A helical minibinder and its mutants against a NYN domain-containing protein

The starting design is a 64-residue minibinder that lays its first two helices against a mostly helical face of a NYN domain-containing protein from the Microgenomates group.

Target sequence: MKPDKDIYRKSTKAAVFIDAANVIYSQRTLKWQIDFKKLIKYFKSNYRLDNVYFYYAFLKDHEKQQGFFKKLRQWGYTIRTKEVKLIRQKDGTFLKKGNLDVELTIDAVKELKSYSTAILMSGDSDFHALISYLHNENKKVIVISSKGHVSFELLKAADKYINFNTLREFVERVV

Starting design: MNLSENAKDRLENLRLVVKKYKGTEQFRPVVELYMPILKGKYERGELTEEETLYIAEQAKKQLQ

The two are predicted to dock like this:
């Protein structure tokens, strides 16, 4: 009979910033898949949302993803994409040239007045500077990621950390 | 200067930020965030020291 936390969540204005690479890597490590229709419904059930951003870096074969992006847009996602390259390193590994960290940062700063809470689905340590900036702007930051895909800097900086596995029961894709 | 692909990407992103956002209230805070981001990239080995200093100087020039 004390639903004050639930009332606060439903009234909290949030913006969601989804780093697709972090989600893909987390899905591979955790061995389950997100249903993105369920995911945006989950966020809308817990927060007042104006913006849910999805940042996707793609290699050459981009056309298979166009149908998926169309569905994402229909479900309410704003899509940002960027072509990236794989660059072969001398040790035989590949470096992915390009990311969307600046584009995410621009969106977070541009929409600053539309939210009190930023939900960052990423683990990239580059976002530590963004979290510090948002704190100076009196915003709260929730980081959603998984073990092995989140930097210690982000874990320390976040106001709340949500492990990806705790979302499974709400957002798992049923095949 | 012989820039890596990572450094070229950072400079291109800066150019696009300037083109799109110069004159807006978002411009200065976004450009200022380049400095701690570049420092982190250098510390992780994603950029050389020379590349980091060069890009930081280009970003600082945009704020003058």
């Amino acid at each position: 009979m004390k639903p004050d936390k639930d009332i606060y969540r439903k009234s909290t204005k949030a913006a969601v910033f989804i780093d697709a690479a972090n989600v893909i890597y987390s899905q591979r490590t955790l061995k389950w898949q997100i249903d993105f229709k369920k995911l945006i419904k989950y966020f809308k059930s817990n927060y007042r949302l104006d913006n849910v951003y999805f940042y996707y870096a793609f290699l050459k074969d981009h056309e298979k993803q166009q149908g998926f992006f169309k569905k994402l847009r229909q479900w309410g996602y704003t899509i940002r994409t960027k072509e990236v390259k794989l660059i072969r390193q001398k040790d035989g590994t590949f470096l992915k040239k390009g990311n969307l960290d600046v584009e995410l940062t621009i969106d977070a700063v541009k929409e600053l007045k539309s939210y009190s809470t930023a939900i960052l689905m990423s683990g990239d340590s580059d976002f530590h500077a963004l979290i510090s900036y948002l704190h100076n702007e009196n915003k709260k930051v929730i980081v959603i990621s998984s073990k092995g895909h989140v930097s210690f800097e982000l874990l320390k900086a976040a106001d709340k950390y949500i492990n990806f596995n705790t979302l499974r029961e709400f957002v798992e894709r049923v095949v | 200067m012989n820039l890596s692909e990572n450094a070229k990407d950072r400079l291109e992103n800066l150019r696009l930020v300037v083109k799109k956002y110069k004159g807006t209230e978002q411009f200065r805070p976004v450009v200022e965030l380049y400095m701690p981001i570049l420092k982190g990239k250098y510390e992780r080995g994603e950029l050389t020291e020379e590349e980091t200093l060069y890009i930081a100087e280009q970003a600082k020039k945009q704020l003058q």

In the middle of the interface, binder Y21, Q26, P29, V30, L33 and P36 cover a largely nonpolar patch formed by target I106, V109, K110, A129 and Y133. On helix 1, binder E5 rests against target I87, R10 reaches target N99 and D101, and N13 meets target K82 and V102. On helix 2, binder K41 and R44 pair with target D126, which also has the like-charged binder E46 nearby. Throughout, residues numbered above 64 belong to the target and the rest to the binder.

All structures here are computed, and every gain, loss or tie is likewise an estimate rather than a measurement. Each mutant is made from, and compared with, the best design so far, called the working design.

According to the model, K20D likely diminishes binding by a wide margin. K20, on helix 1, has no stable contact with the target at this stage, yet with aspartate there the binder cannot be placed reliably. Charge reversal or aspartate's poor fit to helices may be responsible, but the contacts offer no explanation.

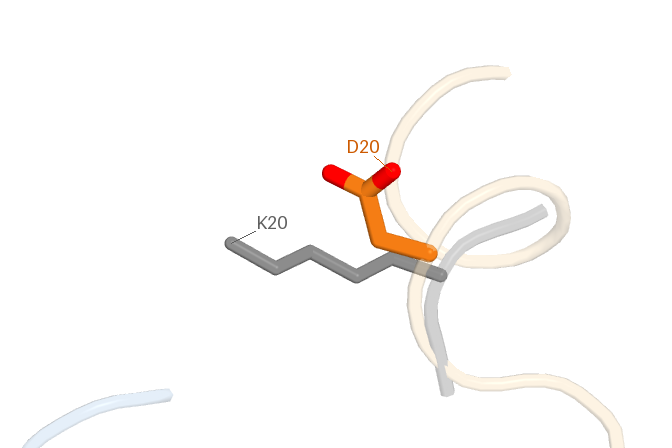
K20D, with the old side chain gray and the new one orange; target residues, blue in the close-ups, are too distant to appear here. In every panel, a dashed line is a polar contact in that particular model; the text follows the consensus of the predictions, so the two can differ.

Against the target, the P36S mutant is predicted to perform better than the working design. P36 lies against target A129, which serine only grazes. Binder L33 gains contact with target T105 and L130, and E46 no longer sits near D126, while E5 leaves I87 and P29 leaves V109. Removing a proline may let helix 2 seat more comfortably. P36S is carried forward.

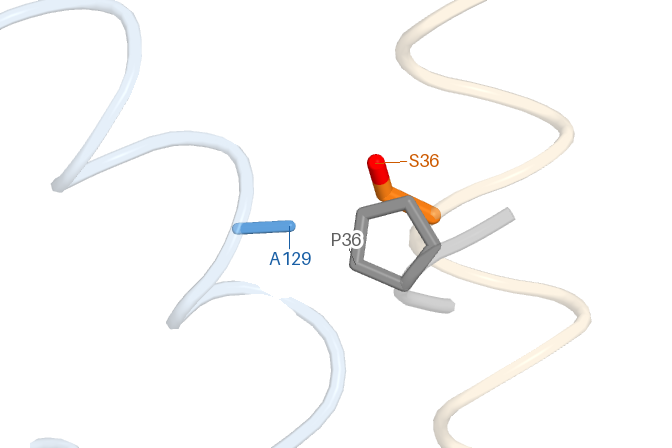
P36S beside target A129.

For D9E, the predicted consequence for complex formation is a loss. This helix 1 position keeps its salt bridge to target K82, and the longer glutamate adds hydrogen bonds to the backbone of G98 and N99. Binder E5 also pairs with K97, but R10 loses its bridge to D101, Y34 comes off V102 and I37 comes off D126. The new contacts seem to come at the expense of more useful ones.

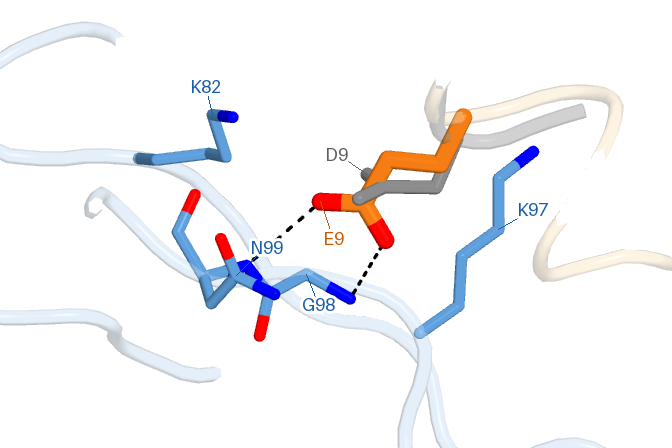
D9E with target K82, K97, G98 and N99.

The modelled interaction of the D9S mutant loses a great deal of strength against the working design. Serine cannot form the salt bridge to target K82, and no dependable complex emerges. Together with D9E, this suggests that the position needs a negative charge, preferably at aspartate's shorter reach.

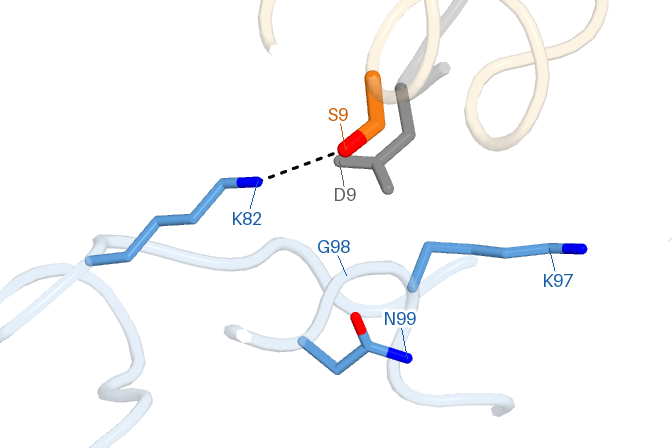
D9S with target K82, K97, G98 and N99.

The model indicates that R44L likely weakens binding severely. On helix 2, R44 makes a hydrogen bond to target S125 and a salt bridge to D126. Leucine can do neither, which probably explains why the mutant's placement on the target is uncertain.

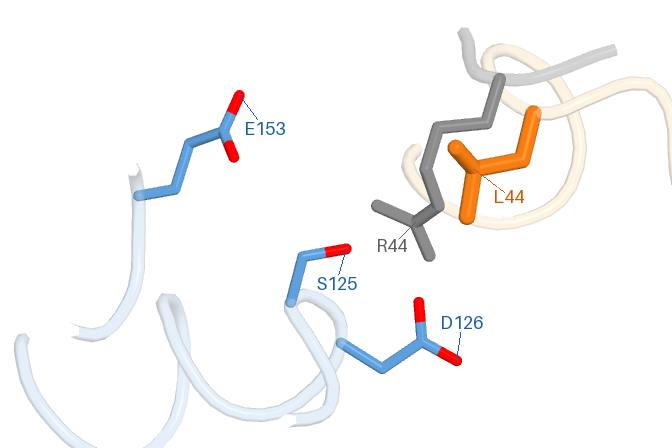
R44L near target S125, D126 and E153.

The E5Q mutant is expected to perform far worse than the working design. E5, early in helix 1, now lies against target K97, and the glutamine version has no trustworthy binding geometry. Losing a negative charge near target lysines may matter, though this modest contact hardly accounts for so large a drop.

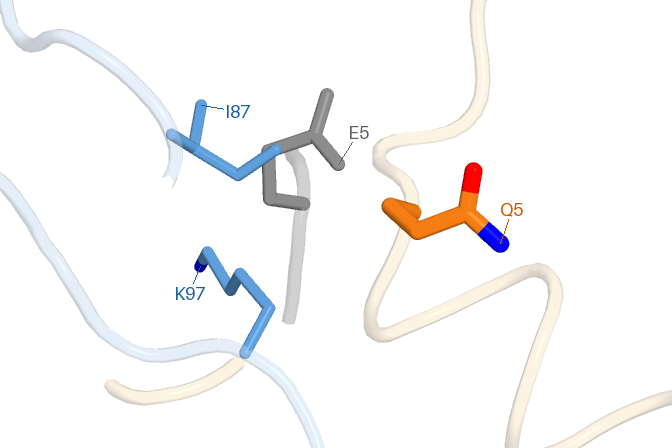
E5Q near target I87 and K97.

Q26W makes essentially no difference to computed complex formation. Q26, early in helix 2, only brushes target V109, whereas tryptophan leans on K110. Binder P29 regains V109 while V17 loses I106, so the changes may cancel. The mutation is not kept.

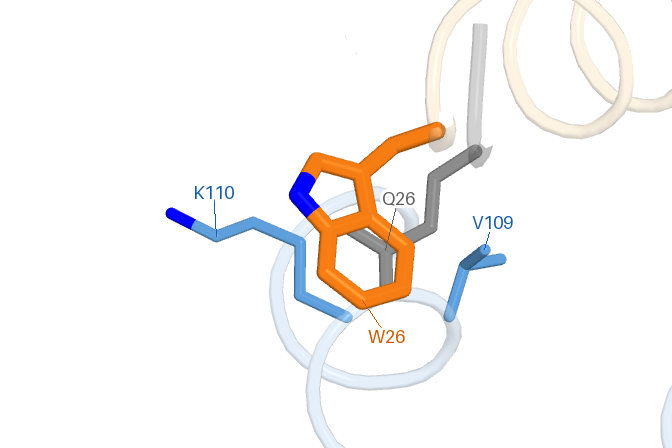
Q26W with target V109 and K110.

With I37Q, the predicted interaction loses strength against the working design. I37 on helix 2 sits against target D126, and glutamine trades this for a hydrogen bond to T105. An amide must shed water to enter an interface, and the new bond may not repay both that cost and the lost packing.

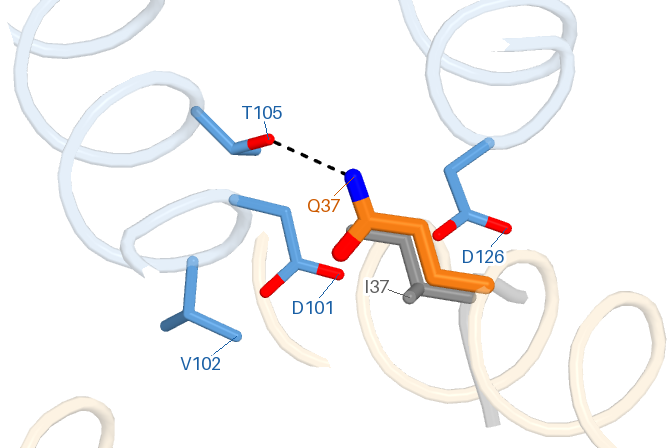
I37Q among target D101, V102, T105 and D126.

By the model's estimate, L33Y likely diminishes binding greatly. L33 projects from helix 2 into a pocket lined by target T105, A129, L130 and Y133. With tyrosine, the model finds no convincing fit, plausibly because the ring and its hydroxyl are too large for this space.

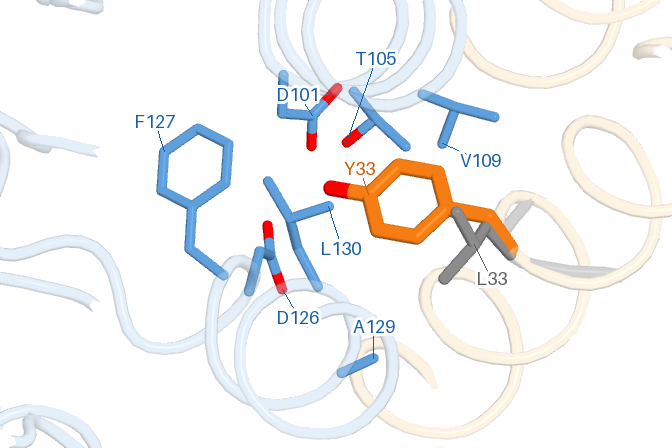
L33Y laid onto the earlier design's pose, with target residues including T105, V109, A129 and L130.

In the prediction, the Q26L mutant performs on par with the working design. Leucine replaces a glancing contact with target V109 by fuller packing against V109 and K110, while binder E5 pairs with K97 and N13 hydrogen-bonds to K82. As with tryptophan, extra nonpolar surface here seems to add little, and Q26 stays.

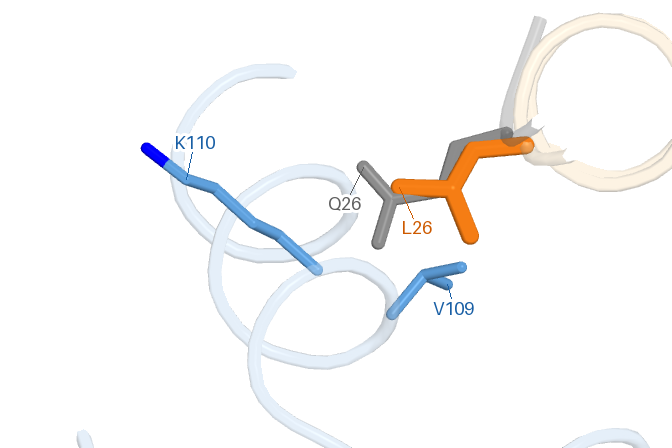
Q26L with target V109 and K110.

For L33I, the predicted consequence for complex formation is a large gain. Isoleucine touches the same target residues as leucine, T105, A129, L130 and Y133, so the partners alone do not explain it. Given the result with tyrosine, the pocket appears sensitive to shape, and a chain that branches nearer the backbone may fill it more snugly. L33I joins P36S in the working design.

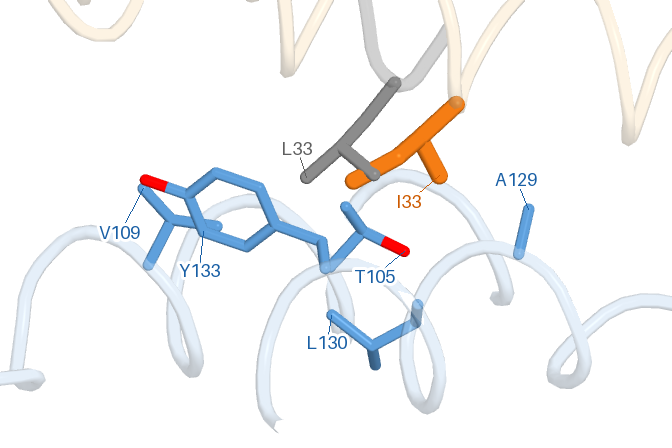
L33I among target T105, V109, A129, L130 and Y133.

The computed interaction of the N6Q mutant is weaker than that of the working design. N6 on helix 1 skims target K97 and G98, while glutamine reaches L95 instead. Binder P29 and V30 gain packing on V109 and I106, but D9 loses its bridge to K82 and Y21 its hydrogen bonds to the target backbone. Such distant changes suggest that the whole binder shifts.

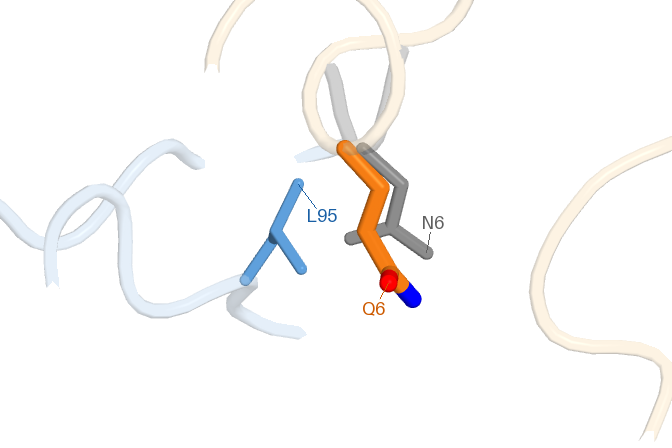
N6Q near target L95, with the old binder laid onto the new pose.

Going by the model, V17N likely reduces binding sharply. V17 on helix 1 covers target I106, whereas asparagine turns to E103 and hydrogen-bonds with it. The D9 salt bridge and Y21 hydrogen bonds again disappear, although binder Y21 and Q26 gain contact with K110, and P29 with V109. A polar bond appears to be a poor substitute for nonpolar cover over I106.

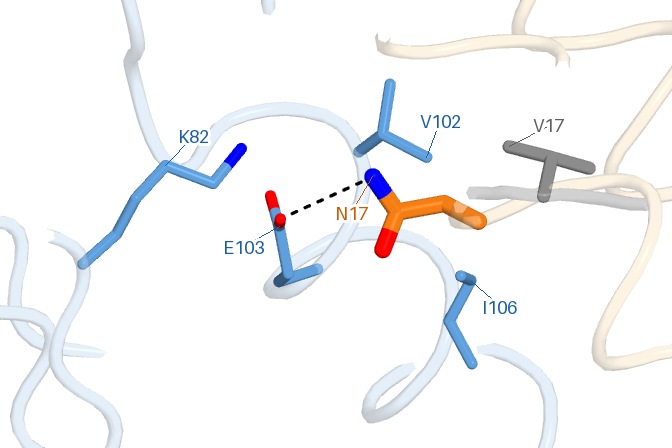
V17N with target K82, V102, E103 and I106, the old binder laid onto the new pose.

Against the target, the R10K mutant is predicted to fare worse than the working design. R10 forms a salt bridge with target D101 despite lying near the positive K82, while lysine makes only slight contact with N99. Binder P29 gains V109, but the same D9 and Y21 bonds are lost. Charge alone seems insufficient without arginine's reach and broad guanidinium group.

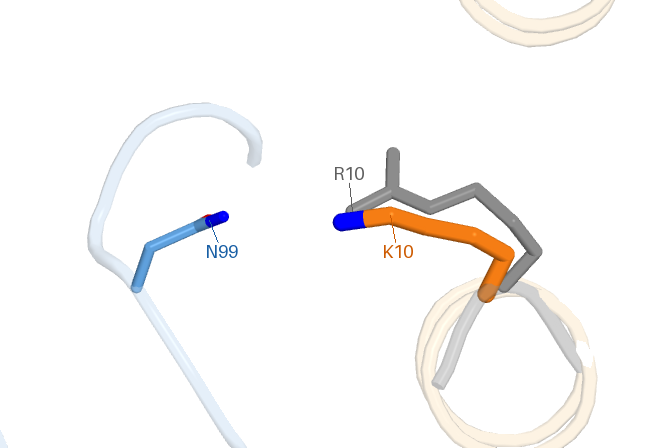
R10K near target N99, with the old binder laid onto the new pose.

P29K brings a loss in computed complex formation. Both proline and lysine at this helix 2 position touch target Y133, but in the mutant binder I33 loses A129 and L130. The cost therefore seems to fall on the neighbouring pocket. Set beside P36S, this shows that each helical proline has to be judged in its own setting.

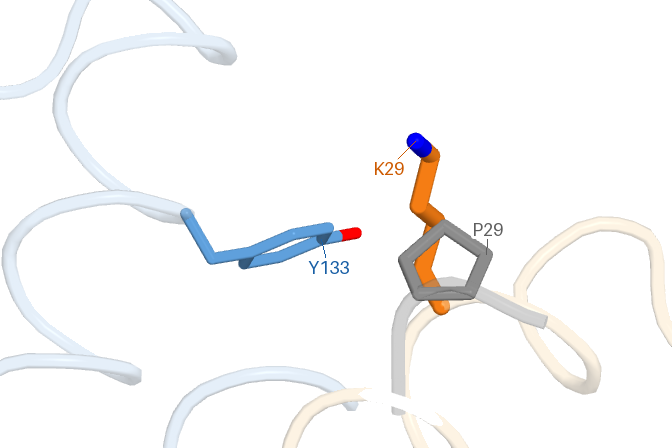
P29K beside target Y133.

With R10N, the modelled interaction loses strength against the working design. The short, neutral asparagine gives up the bridge to target D101 and finds no lasting partner. Binder K41 also loses its bridges to D101 and D126, while E46 picks up L95. Both replacements of R10 thus point to the value of reaching D101.

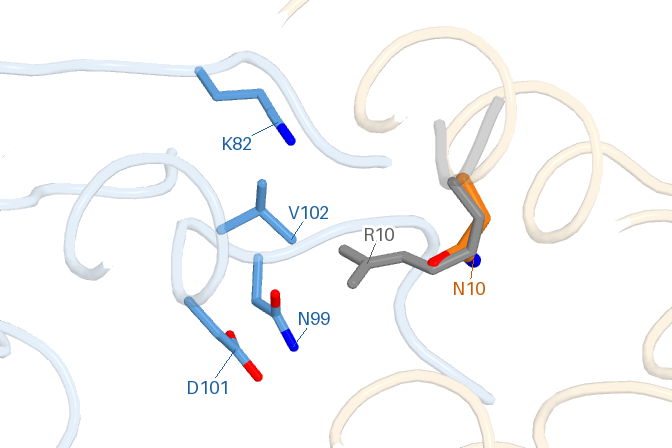
R10N with target K82, N99, D101 and V102.

The model suggests that Y21F likely enhances binding greatly. Y21 on helix 1 rests on target I106 and V109 and hydrogen-bonds to the backbone of I106 and K110. Phenylalanine gives up those bonds and lies against I106, V109 and K110. Burying the hydroxyl may have cost more than its bonds returned, and a plain ring suits this nonpolar patch. Y21F is carried forward.

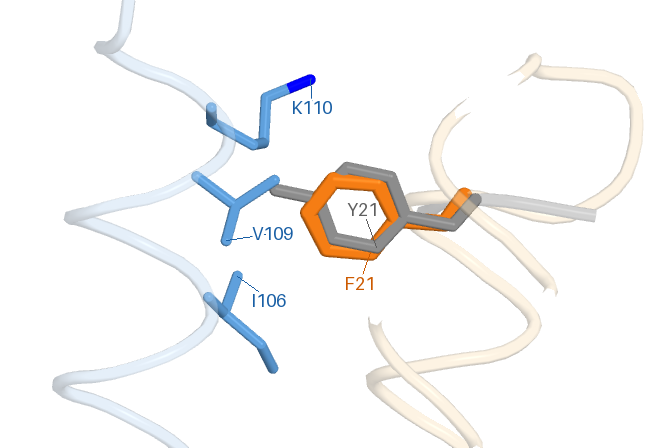
Y21F with target I106, V109 and K110.

The K41A mutant is expected to perform about as well as the working design. Alanine removes the salt bridges from this helix 2 position to target D101 and D126. Meanwhile binder N6 bonds to the G98 backbone, I37 gains V102, D9 stops packing against K82 and R10 no longer lies near it. These changes may compensate, or the bridges may be worth little. K41 is retained.

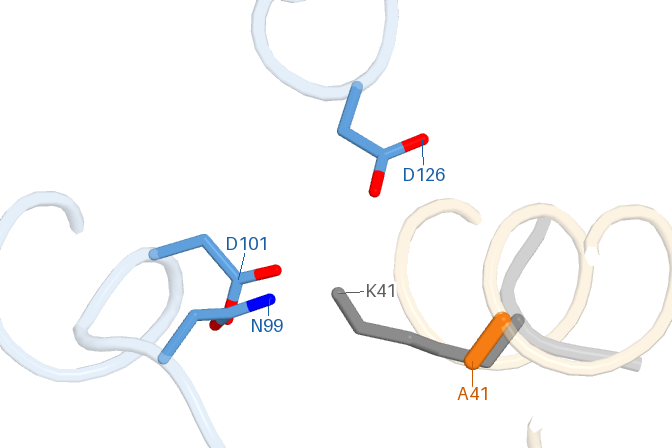
K41A near target N99, D101 and D126.

For E5W, the predicted consequence for complex formation is no real change. E5 by now only grazes target K85, while tryptophan spreads over V84, K85, K97 and G98. Since this also removes the charge, charge alone cannot explain the E5Q result, although the added packing might offset its loss. The mutation is not kept.

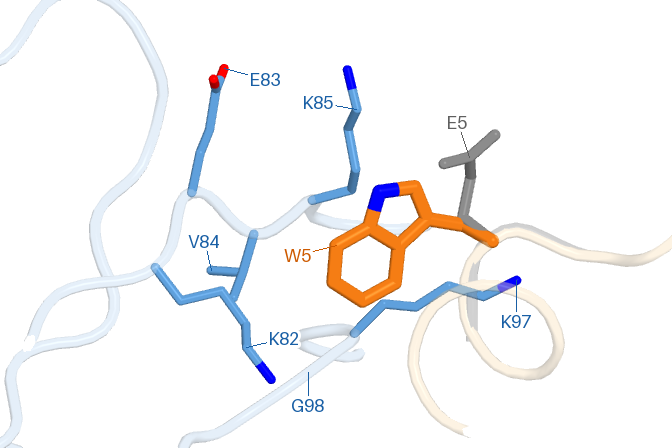
E5W with target residues including V84, K85, K97 and G98.

The best design overall is P36S/L33I/Y21F, which has a confidently modelled interface and is predicted to bind far better than the start.

Final design: MNLSENAKDRLENLRLVVKKFKGTEQFRPVVEIYMSILKGKYERGELTEEETLYIAEQAKKQLQ

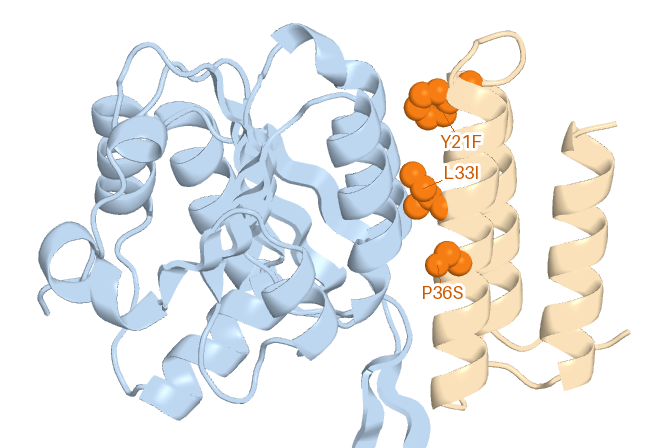
The final complex, with the target pale blue, the binder pale orange and the side chains of binder F21, I33 and S36 as orange spheres.

The predictions favor a binder with a closely fitted nonpolar centre. That means isoleucine at position 33 for the pocket of target T105, A129, L130 and Y133, phenylalanine at 21 over target I106, V109 and K110, and valine at 17 against I106. Along helix 2, they prefer proline to lysine at 29, serine to proline at 36, and isoleucine to glutamine at 37.

Around that centre, they favor charges with the appropriate reach: binder D9 for target K82, R10 for D101 and R44 for D126. Binder K20, which lies against target I106 and K110 in the final complex, is best kept, as is N6. Position 26 tolerates leucine or tryptophan and position 41 alanine, while position 5 accepts tryptophan but fares badly with glutamine.

The changes to avoid are a bulky ring at 33, polar amides at 17 or 37, aspartate at 20, and altered length or charge at 9, 10 or 44. Extra contacts do not by themselves improve predicted binding to this target, which appears to depend more on how well the nonpolar side chains fit.